# Fitting an antibody to a DUF721 protein

The target is a DUF721 domain-containing protein from Chitinophagales: MKHGNVQSLREAIDEVLNTYQLKERINAVSLEQNWELLFGKTIARYTRKIFISDHKLFLTIESAPLREELMYSKTKMIAIINERIAENFITEIIIR

The starting antibody Fv: VH: EVQLQQSGPELVKPGASVKMSCKASGYTFTDGAMNWVKQSHGKSLEWIGRINPYNGDTFYNQKFKGKATLTVDKSSRTAHMELRSLTSADSALYFCVRPGLPVIDGTNYWGQGTTVTVSS VL: DILLTQSPAILSVSPGERVSFSCRASQSVDDLLHWYQQRTNGSPRLVIKYADELVSGIPSRFSGSGSGTDFTLSINSVESEDIADYYCQQSHSSVRTFGGGTKLEIK

This is the structural model for those sequences.
């Protein structure tokens, strides 16, 4: 039943972390599958990599002028992603 | 509603300088590069450069380096362009544009233009 | 700098006709080519972005096509409100450049 307060607390923390990581992975796959639908052909064509970790979306965009313009659209992109994929999914976008 | 209000027409002598303004409203000023475009004789459009209003970083078309200087005043939400050593070739209509290109959706927003006339 | 050549300089058509505007780039700009409309005494407005994406609020009679070096803006049934100058612009280079424009006139 109880394995000591320290051991039981550690087990509960580990289960929460595993659930969080699984949900983020599921949401990341959904975003990748919907990337072109959400942001169109041009953005999809120039997006080399999509990576999500700790509520941060890392984008590798193969066009310097497009990267510059996207930096000014981050707030709108976050709103679109979170409405379509999951509430509170992405809080920050980092463009490389 | 996004609006870019540019300063009024300028009549100036050759060799002088002029500084024009572009006041932004309806959006967060630091969330978009301000671009500047020259239109000569109501036809030719030339991109001058852009400024990042958050940190003041600029990038210029090489043709306008030394001619144009872009600055911003975040407290008044105003971008400025100064043209120096004016000649008759600088007589044109000058626009501010925000953003340069809308990547996600929507459009860009242009000011109404500032006419500069250089004459003796 | 990437040179954009627009032809013809003037298009003169009757209402209801289809028109096409040509823009040729001196080197490939991929699909990073955009079209602007400028009416008399007005500021330019974006009509087509990224070769073929219709800008929100622009009538569906406008369309764009092309990639690389050859691009076309089309209006499938011209209306009197379409009288304007039309410019192409590339954003492939950090130094953006515009075409020389094509004037649309309606008989």
């Amino acid at each position: 039943m109880k394995h000591g307060n320290v051991q039981s607390l550690r087990e509960a923390i580990d289960e929460v972390l595993n659930t969080y990581q699984l949900k983020e992975r599921i949401n990341a796959v959904s975003l990748e599958q919907n990337w072109e639908l959400l942001f169109g052909k041009t953005i999809a064509r120039y997006t080399r990599k999509i990576f999500i970790s700790d509520h941060k979306l890392f984008l590798t965009i193969e066009s310097a002028p497009l990267r510059e313009e996207l930096m000014y659209s981050k707030t709108k992109m976050i709103a679109i992603i979170n409405e379509r994929i999951a509430e509170n999914f992405i809080t920050e976008i980092i463009i490389r | 509603e996004v609006q870019l209000q540019q300063s009024g027409p300028e009549l100036v002598k050759p060799g002088a300088s002029v500084k024009m303004s572009c006041k932004a409203s309806g959006y967060t000023f630091t969330d978009g590069a301000m671009n500047w475009v020259k239109q000569s004789h109501g036809k030719s459009l030339e991109w001058i450069g852009r400024i990042n209003p958050y940190n003041g970083d600029t990038f210029y078309n090489q043709k306008f380096k030394g001619k144009a200087t872009l600055t911003v005043d975040k407290s008044s939400r105003t971008a400025h362009m100064e043209l120096r050593s004016l000649t008759s070739a600088d007589s044109a209509l000058y626009f501010c544009v925000r953003p340069g290109l809308p990547v996600i959706d929507g459009t860009n927003y242009w000011g109404q233009g500032t006419t500069v006339t250089v004459s003796s | 700098d990437i040179l954009l050549t627009q032809s013809p300089a003037i298009l003169s058509v009757s209402p209801g006709e289809r028109v096409s505007f040509s823009c040729r780039a001196s080197q490939s700009v991929d699909d990073l080519l955009h079209w602007y409309q400028q009416r008399t005494n007005g500021s330019p407005r974006l009509v087509i972005k990224y070769a073929d994406e219709l800008v929100s609020g622009i009538p569906s009679r406008f369309s764009g096509s092309g990639s690389g070096t050859d691009f076309t803006l089309s209006i499938n049934s011209v209306e009197s409100e379409d009288i304007a100058d039309y410019y192409c612009q590339q954003s492939h280079s950090s130094v953006r450049t515009f075409g020389g424009g094509t004037k649309l006139e309606i008989k």

The site is mostly helical, with hydrophobic residues such as Phe39, Leu70 and Met77 alongside charged ones such as Arg45, Glu68 and Lys76. Antibody positions are labelled HC (heavy chain) or LC (light chain) and numbered sequentially along each chain. Unlabelled residues belong to the target. Every structure and outcome here comes from computation, not from an experiment.

## HC CDR3 and the LC loops

The first mutant combines HC D31S and HC I104Q. HC Asp31 only grazes Tyr72, while HC Ile104 rests against Phe39, Ser73 and Met77. The pair is predicted to impair binding, so the starting antibody remains the working design. No reliable pose emerges, though a polar amide may suit this greasy patch poorly.

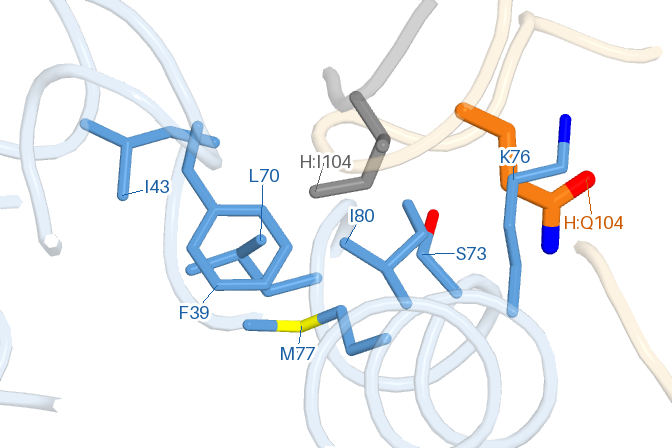
HC I104Q, overlaid on the earlier pose near Phe39, Ser73 and Met77, with the old side chain gray, the new one orange and target residues blue. Dashes in these pictures mark polar contacts in a single prediction; the text follows the consensus of the predictions, so the two can differ.

HC D105K and LC E53T replace a salt bridge partner of Lys76 and a hydrogen bond partner of Thr42, respectively. Predicted affinity decreases. The pose is uncertain, but repulsion between the new lysine and Lys76 could contribute.

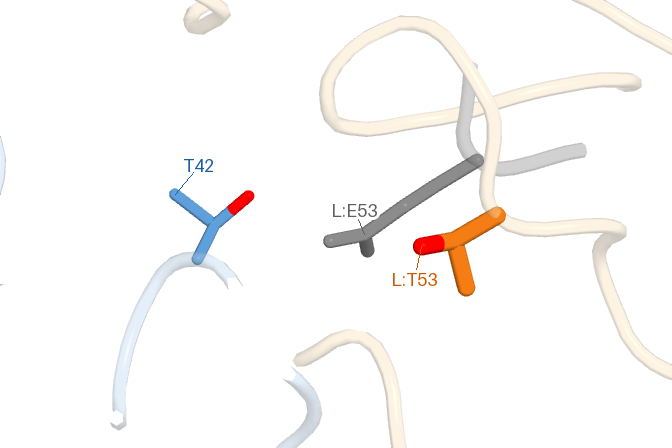
LC E53T beside Thr42.

HC D31W and LC E53Y put aromatic rings in place of the acids near Tyr72 and Thr42. This is predicted to be very harmful. Without a dependable pose, the cause stays open.

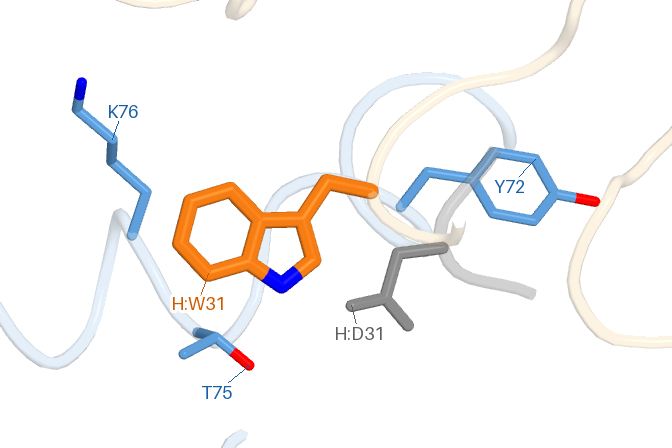
HC D31W with Tyr72, Thr75 and Lys76.

LC S93T and LC S94L change two serines that brush Pro65. Together they are predicted to improve binding, and both enter the working design. LC Thr93 still makes little contact, but LC Leu94 settles against Ala64 and Pro65, plausibly covering nonpolar surface that serine leaves exposed. HC CDR3 also gains packing against Glu69, Leu70 and Tyr72.

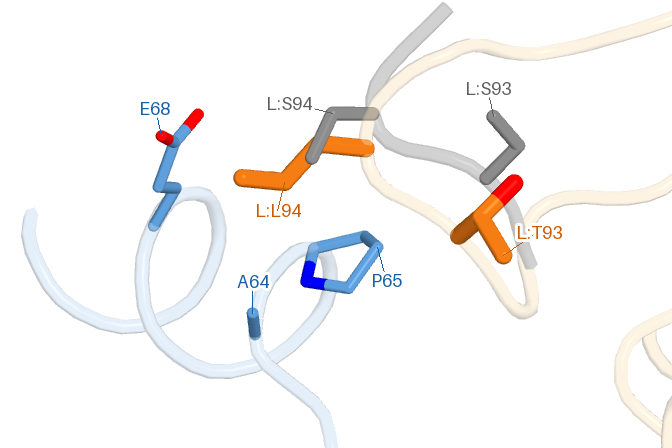
LC S93T and LC S94L near Ala64, Pro65 and Glu68.

## Around Glu68, Tyr72 and Thr42

HC R50F replaces an arginine paired with Glu68, and HC I104V shortens a side chain now lying against Ser73 and Lys76. Predicted affinity falls, and neither is kept. The phenylalanine touches Glu68 but cannot balance its charge, and the valine retains only Lys76. Either loss could matter.

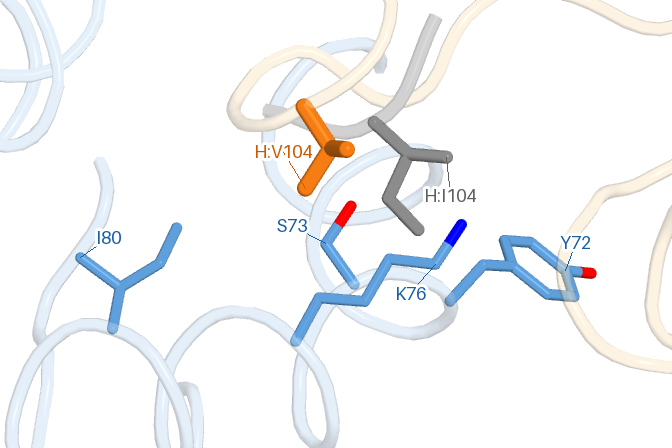
HC I104V among Tyr72, Ser73, Lys76 and Ile80.

Next come HC N52D and LC E53D. HC Asn52 hardly reaches Tyr72, while LC Glu53 lies against Lys41 and hydrogen bonds to Thr42. The mutant is predicted to impair binding and is dropped. HC Asp52 gains a hydrogen bond to Tyr72, but LC Asp53 nearly loses touch with both partners, suggesting that glutamate's extra reach is useful.

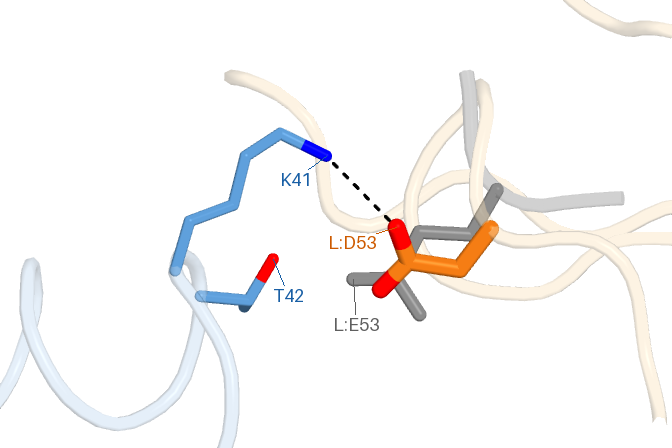
LC E53D with Lys41 and Thr42.

HC G32P alters a glycine at the edge of Tyr72, and LC S91L a serine skimming Ser63 and Pro65. The combination is predicted to be harmful and is left behind. Both new residues make only marginal contact, and HC Ile104 loses its packing with Ser73. The contacts explain little, though either mutation could strain its loop.

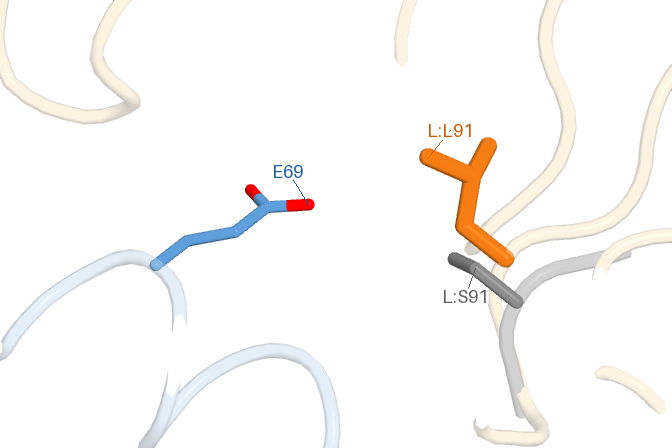
LC S91L near Glu69.

## The CDR1 loops

HC G32Y changes the same glycine, while LC D31G removes an aspartate that forms a salt bridge with Arg45 and a hydrogen bond with Tyr46. Predicted affinity is about the same, so the working design stands. HC Tyr32 grazes Tyr72 and Lys76, and LC Gly31 scarcely meets Tyr46. The aspartate's bonds may be dispensable, or new HC packing elsewhere may offset their loss.

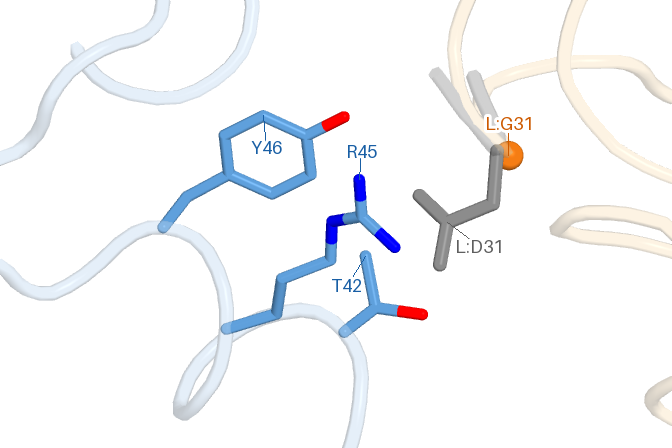
LC D31G with Thr42, Arg45 and Tyr46.

HC G32L and HC A33L enlarge that glycine and the neighboring alanine, which sits against Tyr72. Predicted affinity decreases, and the pair is discarded. Both leucines contact Tyr72, and HC Leu33 also reaches Glu68, but HC Leu101 trades Tyr72 for Lys76. The added bulk may displace HC CDR3 from a better arrangement.

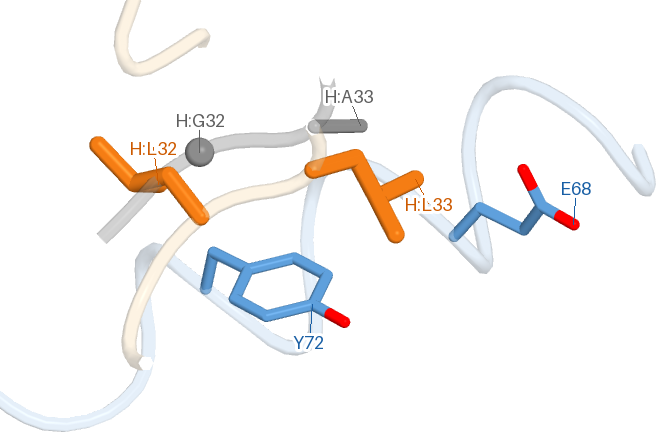
HC G32L and HC A33L beside Glu68 and Tyr72.

LC D31I replaces the aspartate bonded to Arg45 and Tyr46, and LC L54S changes a leucine with no lasting target contact. Predicted affinity increases sharply, and both mutations are carried forward. LC Ile31 nestles against Arg45 and Tyr46, while neighboring LC Asp30 takes over the salt bridge and hydrogen bond. The loop seems to gain hydrophobic packing without giving up its polar bonds. LC Ser54 stays off the target, although an indirect contribution is possible.

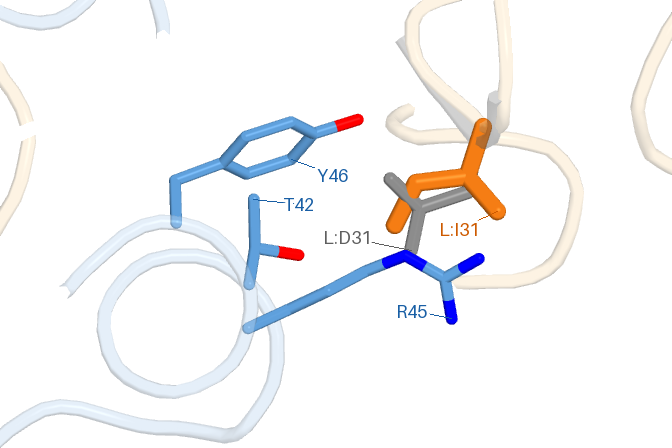
LC D31I with Thr42, Arg45 and Tyr46.

## HC CDR3 along Glu69 and Ser73

HC P99W and HC N108D change a proline that skims Glu69 and an asparagine with no consistent target partner. The pair is predicted to be harmless but brings no gain, and is not adopted. Despite some added packing elsewhere, the tryptophan still only skims Glu69 and the aspartate finds no partner, which may explain the flat result.

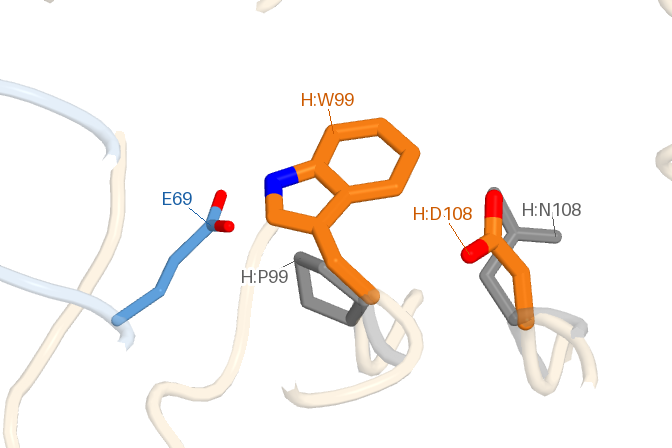
HC P99W and HC N108D, shown with Glu69.

HC N108D appears again with HC L101I, which reshapes a leucine resting on Tyr72. This mutant is predicted to improve binding and becomes the working design. HC Ile101 touches both Tyr72 and Ser73, and HC Val103 replaces HC Ile104 against Ser73. Since HC Asp108 makes no stable contact, isoleucine's branching is a plausible explanation, though neither mutation is tested alone.

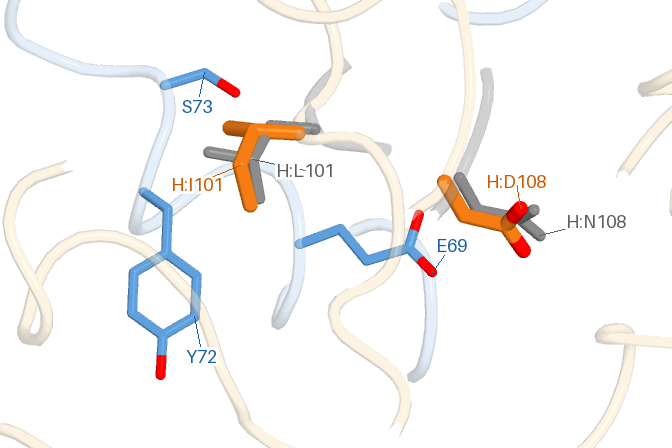
HC L101I and HC N108D with Glu69, Tyr72 and Ser73.

## Contacts at Arg45, Pro65 and Tyr72

HC P53E replaces a proline lightly touching Tyr72, and LC D30S replaces the aspartate now bonded to Arg45 and Tyr46. Predicted affinity drops steeply, so neither is retained. LC Ser30 keeps the hydrogen bond but loses the salt bridge. HC Glu53 finds no partner, and both HC Asn52 and HC Ile101 lose interactions with Tyr72. Lost charge pairing and disturbed HC loops may both contribute.

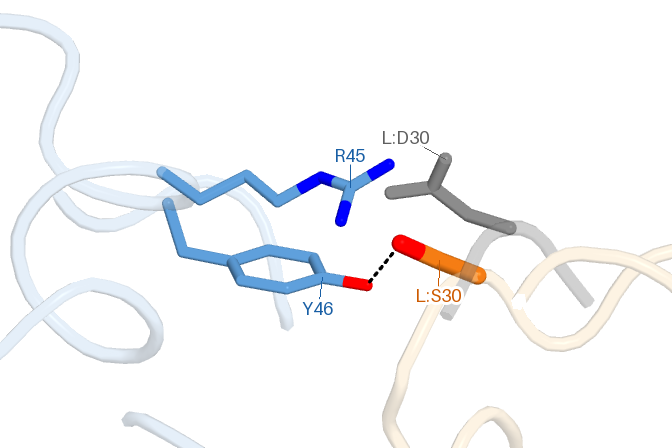
LC D30S beside Arg45 and Tyr46.

LC H92Y changes a histidine grazing Pro65, while LC L94S removes the leucine covering Ala64, Pro65 and Glu68. The mutant is predicted to impair binding and is set aside. Both new side chains make only faint contact, consistent with the idea that the leucine's packing is valuable.

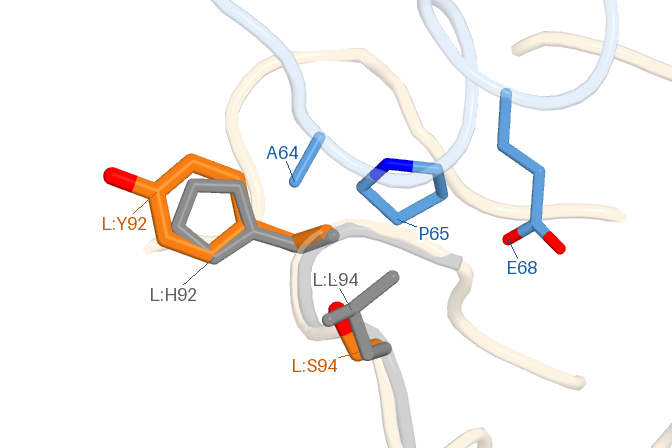
LC H92Y and LC L94S near Ala64, Pro65 and Glu68.

HC A33V enlarges the alanine against Tyr72, and HC I101L reverts the isoleucine touching Tyr72 and Ser73. The pair is predicted to be strongly harmful and is not kept. Both new residues meet Tyr72, but HC Leu101 and HC Val103 no longer lie against Ser73, and LC Leu94 loses Glu68. Crowding by the valine may compound a poorer HC CDR3 fit.

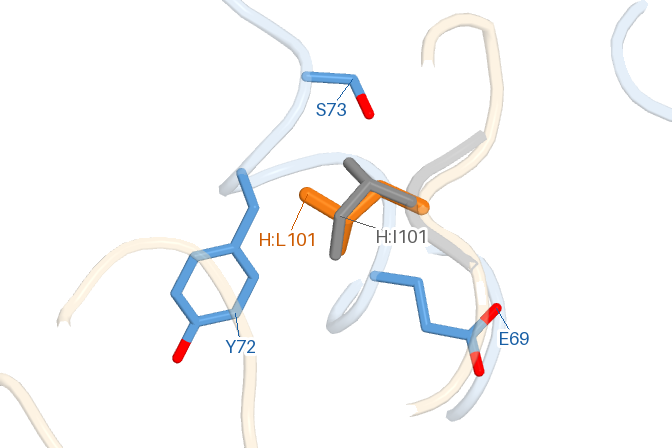
HC I101L with Glu69, Tyr72 and Ser73.

## The whole interface

The best design carries HC L101I and N108D with LC D31I, L54S, S93T and L94 in place of serine (S94L). Its interface is modelled with confidence, and its predicted binding is far better than that of the starting antibody.

Its sequence: VH: EVQLQQSGPELVKPGASVKMSCKASGYTFTDGAMNWVKQSHGKSLEWIGRINPYNGDTFYNQKFKGKATLTVDKSSRTAHMELRSLTSADSALYFCVRPGIPVIDGTDYWGQGTTVTVSS VL: DILLTQSPAILSVSPGERVSFSCRASQSVDILLHWYQQRTNGSPRLVIKYADESVSGIPSRFSGSGSGTDFTLSINSVESEDIADYYCQQSHTLVRTFGGGTKLEIK

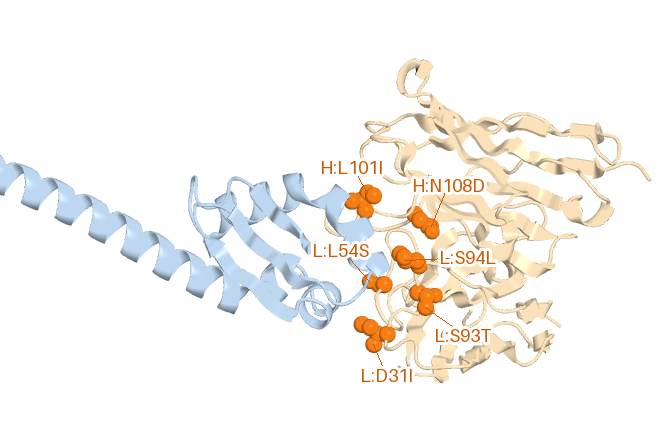
The final complex, with the target pale blue, the antibody pale orange and the mutated side chains as orange spheres.

The predictions favor a hydrophobic HC CDR3, with HC Ile101 on Tyr72 and Ser73, HC Pro102 on Glu69 and Leu70, HC Val103 on Phe39 and Met77, and HC Ile104 along Lys76. They also favor aliphatic side chains at LC 31, against Arg45 and Tyr46, and at LC 94, over Ala64 and Pro65.

Around this packing, the preferred design matches charges. LC Asp30 pairs with Arg45, LC Asp52 with Lys41, HC Arg50 with Glu68 and LC Arg96 with Glu69, while LC Glu53 reaches Thr42.

Because the mutations come in pairs, advice on single positions is tentative. Still, the predictions argue against enlarging HC Ala33, making HC Ile104 shorter or polar, replacing LC Glu53, or removing the charge from LC Asp30 or HC Arg50.